# Immunity protein 53 as a nanobody target: reading the interface residue by residue

The target is immunity protein 53 of a polymorphic toxin system, from Actinoplanes.

Target sequence: MDFPLRELAPALTARARTWQVLGFAWTIGPVRANGDKPVVKAEFESAGLVGDLMIWVSGEAELSTIRLTDDRVVNKHYDLTTVDDLGVLLDELVLLLTDGTVPDAAMVSRYPSHPV

Starting nanobody, the first reference: DVQLVESGGGLVQPGGSLRLSCAASGRNYRFPLSGWFRQAPGKAREFVVAINLFGTTYDAVSLEGRFTISRDNAKNTVYLQINSLRPEDTAVYYCASSRTLARRKVSAEDLYGYWGQGTLVTVSS

Structure prediction before any mutation:
Amino acid sequence: MDFPLRELAPALTARARTWQVLGFAWTIGPVRANGDKPVVKAEFESAGLVGDLMIWVSGEAELSTIRLTDDRVVNKHYDLTTVDDLGVLLDELVLLLTDGTVPDAAMVSRYPSHPV
Amino acid sequence: DVQLVESGGGLVQPGGSLRLSCAASGRNYRFPLSGWFRQAPGKAREFVVAINLFGTTYDAVSLEGRFTISRDNAKNTVYLQINSLRPEDTAVYYCASSRTLARRKVSAEDLYGYWGQGTLVTVSS
Repeated sequence: MDFPLRELAPALTARARTWQVLGFAWTIGPVRANGDKPVVKAEFESAGLVGDLMIWVSGEAELSTIRLTDDRVVNKHYDLTTVDDLGVLLDELVLLLTDGTVPDAAMVSRYPSHPV
Repeated sequence: DVQLVESGGGLVQPGGSLRLSCAASGRNYRFPLSGWFRQAPGKAREFVVAINLFGTTYDAVSLEGRFTISRDNAKNTVYLQINSLRPEDTAVYYCASSRTLARRKVSAEDLYGYWGQGTLVTVSS
């Protein structure tokens, strides 16, 4: 059964006051039918943060944030089964952005400022 | 509000070399994963090579190591060095980038949310 990609926009809208307080808004792209694995992407940008969320119909999801003051990168892979699982993802993001709590199983790294 | 612009394409002779560049423009140019794809006339677009923010590279095995990716984060630019050019390397080359750090299946096009317009490389026979 495919993950309902159209539920991303309502889930983000349900937390609109949170995003307003944090000082950004999401840009949600269209669902892209790309071969047999459609995907949706949403992103946000503020003066101090950039973030990206990709979700495929398989339920695979990738959440990425970059804190621009020190280039801290936080990445987490999710396997979403239900819309409630998306809610958990968004709640973890809110905690990360409000008090710095890194989600369990997330990867933390630093975006290099020099050639690699 | 981010654009990727390829440059460096052109006409080259077999056995020659060429370096392609992909400059990111706009405010939020940080990409944990960047790569190159190519599309020859009449063929599906195919993965060439990718590099992540740690410097780990991923290459298509069929290209025999002739394609080397590198990145210069100070210039927000990703490079593709193509050596020992063959007529079958004739294609439009696209750079692609993702804000997602993935370590598996980096050859999948849908992982990449940002694409350039492409630069044509023609290898004369």

Residues are numbered sequentially along each chain as shown. Everything below, structures and outcomes alike, was computed, and no binding was measured in an assay.

## CDR1 and CDR2 loops

The first design combined L53E/G55I, both in CDR2. It was predicted to diminish binding, so the reference stayed as it was. In the reference, the binder's L53 packed against V73 of the target, while G55 had no steady contact. The model could not place either new side chain with confidence. Glutamate is charged where leucine was greasy, which probably suited V73 poorly, but the two mutations were made together and the share of each is unknown.

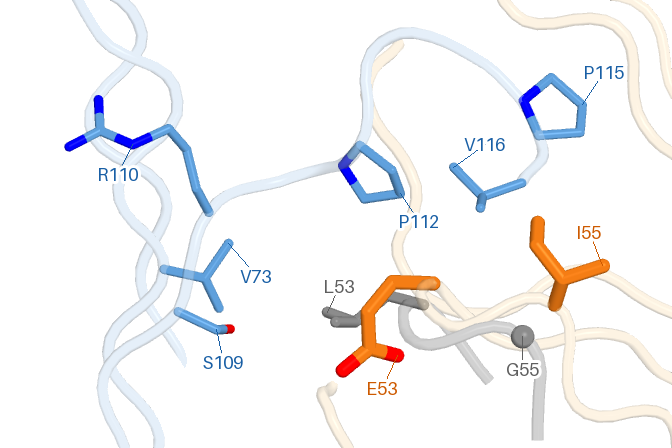
Close-up of L53E and G55I, with the old side chains in gray, the new ones in orange and target residues including V73, S109 and P112 in blue. These views use one predicted model apiece and draw its polar contacts as dashes; only those that persist from model to model count as bonds in the text.

The next design paired a CDR1 mutation with a CDR2 one, F31P/L53F. It underperformed the reference in silico and was dropped. The binder's F31 had made a hydrogen bond to the target's Y111 through its backbone, and L53 again sat on V73. Neither replacement settled into a reliable position. Proline restricts the backbone, which may have disturbed the bond to Y111. Phenylalanine at 53 stayed hydrophobic but was bulkier, and this pair can't tell us whether that mattered.

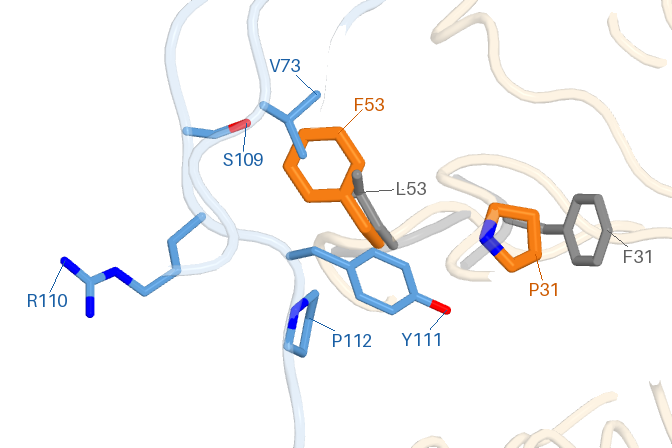
Close-up of F31P and L53F, with target residues including V73, Y111 and P112.

## CDR3, from R99 to G113

T100->R came next, in the binder's long CDR3 loop. Computed binding went down, and the reference was kept. T100 had packed against M54 and E62 of the target. The arginine had no trustworthy placement, so its own contacts are unknown. With acidic E62 nearby, positive charge is not an obvious problem; the much larger side chain may simply have been hard to fit where a small threonine had been.

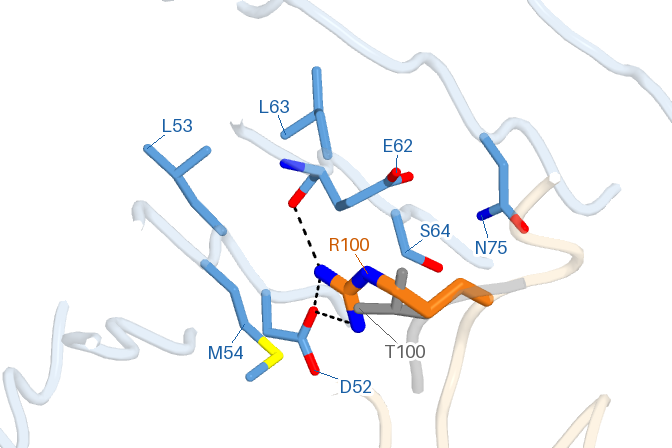
Close-up of T100R, with target residues including D52, M54 and E62.

One position earlier, R99->S was tried on the same reference. By the model, this design was less likely to bind, and it was not carried forward. R99 had packed on the target's V50. Serine is short and uncharged, so it probably could not replace that packing, although its modelled position was too uncertain to check.

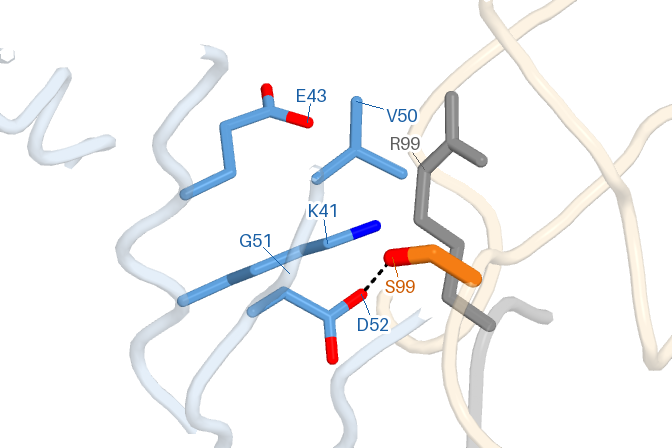
Close-up of R99S, with target residues including E43, V50 and D52.

Near the far end of CDR3, G113->D was tested. It was predicted to diminish binding, and the reference did not change. G113 had only brushed the target's K41. On charge alone, an aspartate beside a lysine looks sensible, but the model gave no dependable position for it. Perhaps there was little room for a side chain where glycine had none; the contacts themselves don't settle it.

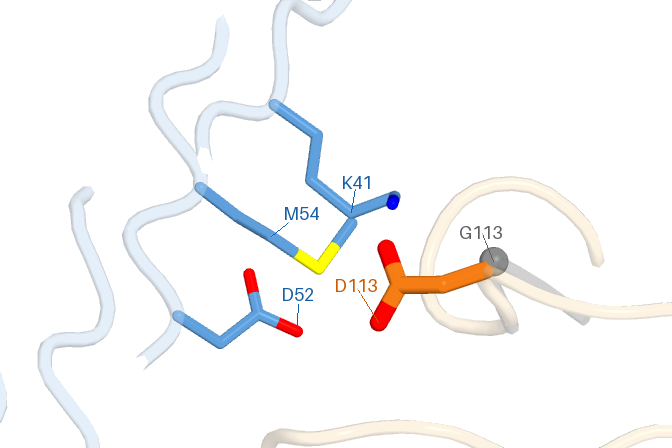
Close-up of G113D, the variant laid onto the earlier design's pose, with target residues K41, D52 and M54.

## The CDR1 arginine and the CDR3 leucine

R30->Q/R103->Y joined a CDR1 mutation to a CDR3 one. The design underperformed in silico, leaving the reference in place. R30 of the binder had been busy: it formed a salt bridge with the target's D71 and packed on I66, L68 and Y111. R103 had packed on M107. Neither new residue was placed confidently. Glutamine is polar but uncharged, so it could not have kept the salt bridge, a likely cost. The effect of R103Y cannot be separated out.

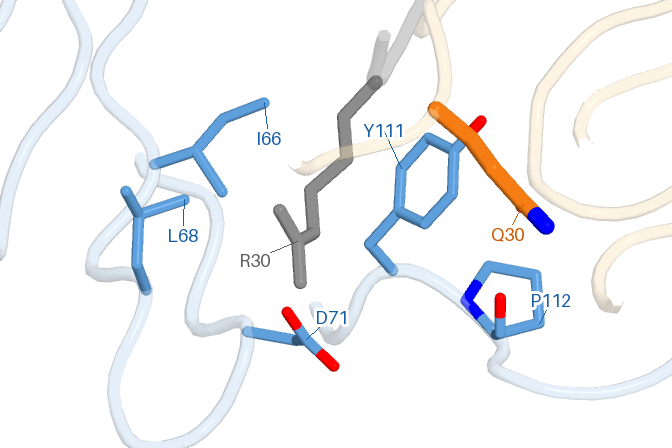
Close-up of R30Q, the variant laid onto the earlier design's pose, with target residues including I66, L68, D71 and Y111.

L111->S, in CDR3, was then made alone. Computed binding was essentially unchanged, and the reference was retained. L111 had packed on the target's W56, whereas the serine only grazed W56 and M54. Other CDR3 residues picked up contacts: T100 with S64, L101 with M107 and K105 with W56. The hydrogen bond from the binder's R71 to the target's Y111 disappeared. The new packing may have made up for the smaller, more polar side chain.

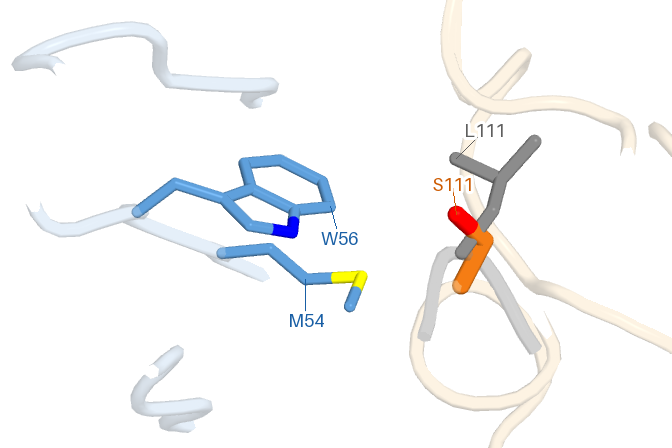
Close-up of L111S, with target residues M54 and W56.

R30->T/L111->Y revisited both positions at once. This design was less likely to bind, by the model, and was set aside. The reference contacts at stake were R30's salt bridge with D71, its packing on I66, L68 and Y111 of the target, and L111's packing on W56. Both new side chains were left without a clear position. Threonine is small and uncharged, so losing the pairing with D71 is a plausible reason, but the bulkier tyrosine at 111 may have contributed too.

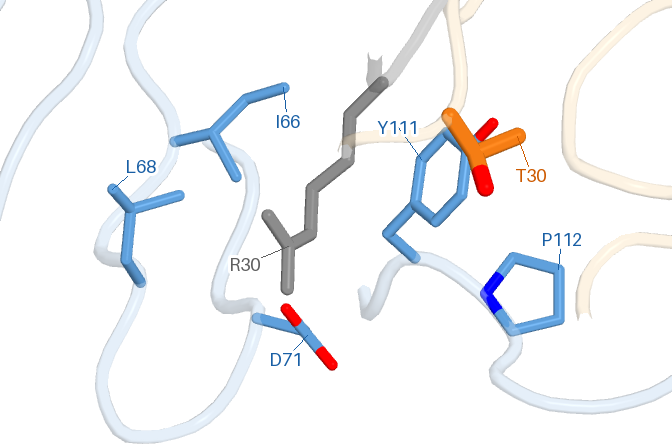
Close-up of R30T, the variant laid onto the earlier design's pose, with target residues including I66, L68, D71 and Y111.

## CDR3 and the target's charged patches

A108->S was a small mutation, adding a little polarity in CDR3. It was predicted to boost binding and became the new reference. Neither the alanine nor the serine had a steady contact with the target, so the contacts at 108 don't explain the gain. The changes were elsewhere: the binder's D110 formed a salt bridge with the target's R32, and N28 packed on L68, while R71 lost its hydrogen bond to Y111. Those shifts may have helped, but the link to S108 is only an inference.

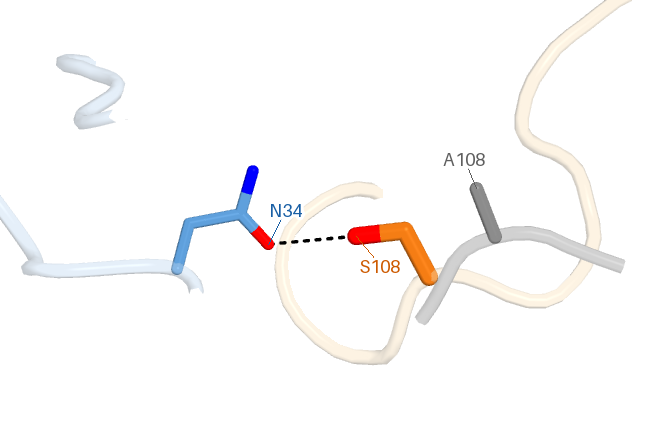
Close-up of A108S, with target residue N34.

On that reference, R99->K swapped one positive residue for another. Computed binding went down sharply, and the mutation was rejected. R99 now made a salt bridge with the target's E45 as well as packing on V50. The lysine was not modelled in any reliable position. Since it keeps the charge, the drop suggests that charge alone was not enough here, and that arginine's larger, more polar end group may have mattered.

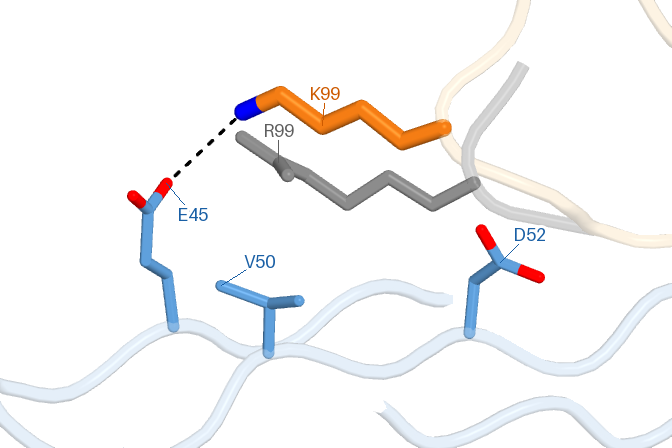
Close-up of R99K, with target residues E45, V50 and D52.

A102->R/G113->A changed two CDR3 positions. The pair underperformed the reference, which stayed in force. Locally the contacts looked attractive: R102 formed a salt bridge with the target's E62, and A113 gained a backbone hydrogen bond to K41 and packed on M54. But the whole pose shifted. N28 lost its hydrogen bond to E45 and its packing on E45 and L68, even as R27 paired with E45, L53 packed on P112 and R71 bonded to Y111. The lost N28 contacts may have outweighed the gains, and neither mutation can be blamed on its own.

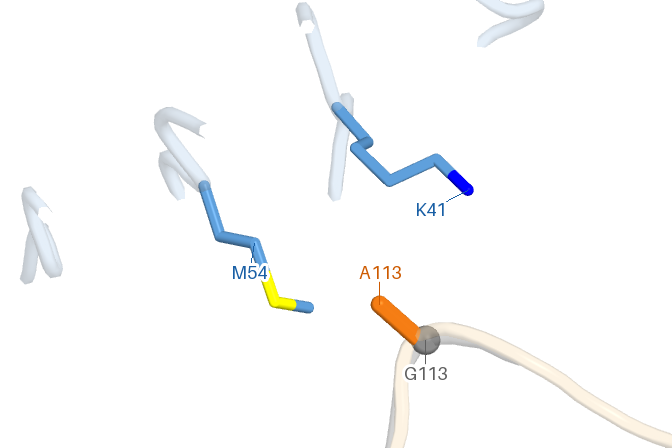
Close-up of G113A, the old binder laid onto the new pose, with target residues K41 and M54.

R99->Y/Y114->W was next, again in CDR3. It was predicted to diminish binding by a wide margin and went no further. In the reference, R99 paired with E45 and packed on V50, and the binder's Y114 made a hydrogen bond to E43. Neither replacement had a well-defined pose. Tyrosine carries no positive charge to answer E45, a probable part of the loss; what the tryptophan did is unresolved.

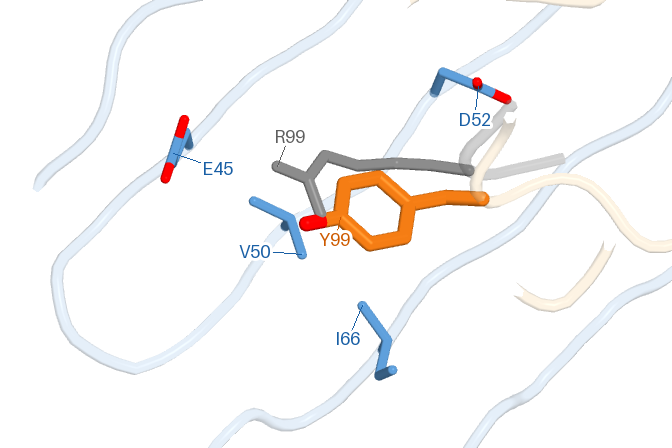
Close-up of R99Y, with target residues including E45, V50 and D52.

R30->L/D110->S removed one charge from CDR1 and another from CDR3. By the model, the design was far less likely to bind, and the reference held. R30 had its salt bridge with D71 and its packing on I66, L68 and Y111; D110 had its salt bridge with R32 and packed on R32 and V39. The new side chains could not be placed with certainty. Neither leucine nor serine can form a salt bridge, so losing both pairings is a reasonable explanation, though not one that ranks the two.

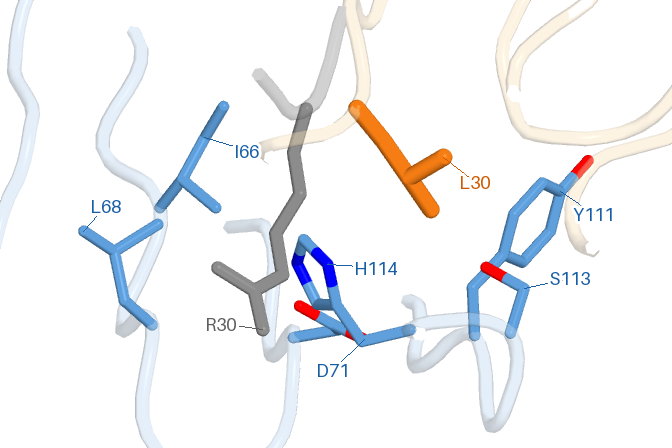
Close-up of R30L, with target residues including I66, L68, D71 and Y111.

K105->D reversed a charge in CDR3. Computed binding fell, and the lysine was kept. K105 had formed a salt bridge with the target's E60 and packed on W56, despite sitting near the like-charged K37. The aspartate only skimmed K37. R71 regained its bond to Y111, but D110 stopped packing on V39. Giving up the attraction to E60 without a firm pairing to K37 is the likely reason.

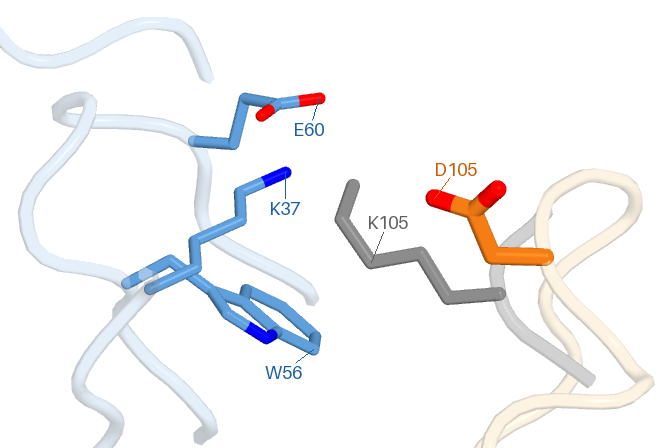
Close-up of K105D, with target residues K37, W56 and E60.

## CDR1 position 32 and the middle of CDR3

P32->L/A102->R joined a CDR1 mutation to a CDR3 one. The design outperformed the reference in silico and replaced it. P32 had packed on the target's I66; L32 packed on I66, V73 and Y111. A102 had no steady contact, whereas R102 formed a salt bridge with E60 and packed on W56 and E62, though close to K37. R99 also paired with E43, L53 packed on P112 and R71 bonded to Y111. Some contacts were lost, including R30's packing on D71 and a backbone hydrogen bond from L101 to S64. More hydrophobic contact and a charge facing acidic residues may both have helped, but their shares are unknown.

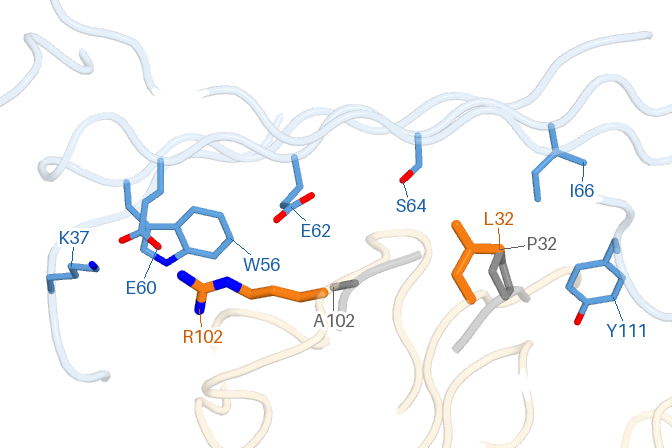
Close-up of P32L and A102R, with target residues including W56, E60, E62, I66 and Y111.

K105->D was then made on this newer reference. It was predicted to boost binding and was carried forward. Here K105 had paired with the target's D36 while lying near K37. D105 formed a salt bridge with K37 instead, R102 added one with E62, and S108 gained a hydrogen bond to N34. D110 lost a hydrogen bond to N34 and its packing on V39. With R102 now facing E60, a negative charge at 105 could answer K37 at less cost, which would fit both results for this mutation.

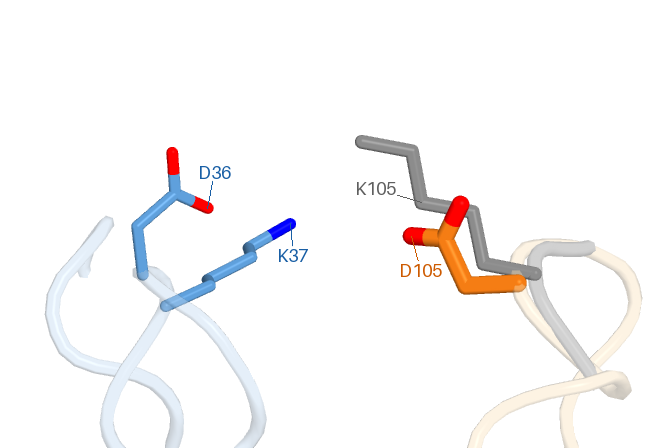
Close-up of K105D, with target residues D36 and K37.

That last design was the overall best, predicted to bind far better than the starting nanobody. It carries P32L, A102R, K105D and A108S.

Final sequence: DVQLVESGGGLVQPGGSLRLSCAASGRNYRFLLSGWFRQAPGKAREFVVAINLFGTTYDAVSLEGRFTISRDNAKNTVYLQINSLRPEDTAVYYCASSRTLRRRDVSSEDLYGYWGQGTLVTVSS

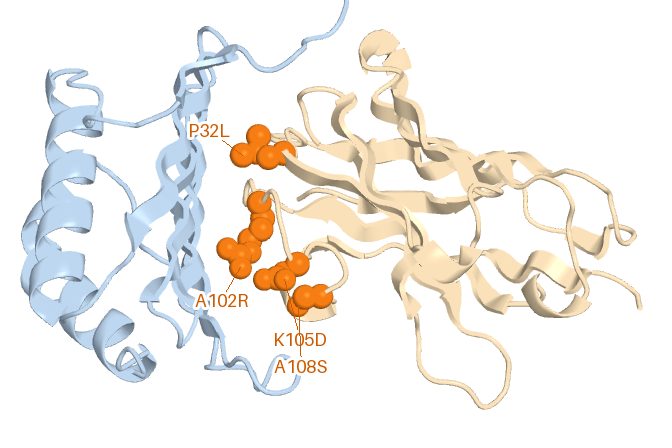
The whole final complex, with the target in pale blue, the binder in pale orange and the side chains that differ from the start as orange spheres.

## What this target wants from a binder

The predictions favor matching charges patch by patch. The target offers acidic E43, E45, E60, E62 and D71, with basic R32 and K37 close to some of them. Arginine at 99 has the clearest support: serine and lysine each lowered computed binding alone, and tyrosine did so alongside another mutation. Arginine at 30, facing D71, was never beaten, but its replacements were always tested in pairs. D110, facing R32, also looks worth keeping, with the same caveat.

Position 102 favors arginine toward E60 and E62, though its success came with P32L and an earlier pairing with G113A failed. Position 105 depends on its surroundings: aspartate helped only once R102 was in place.

For hydrophobic contact, leucine at 32 is favored near V73 and Y111, again with credit shared. Leucine at 53 remains a sensible choice against V73. At 111, leucine packs on M54 and W56, but serine did about as well, so that position seems tolerant.

Small residues suit 100 and 113, and serine suits 108. The predictions advise against arginine at 100, aspartate at 113, and any swap at 99 that keeps only the charge or only the bulk.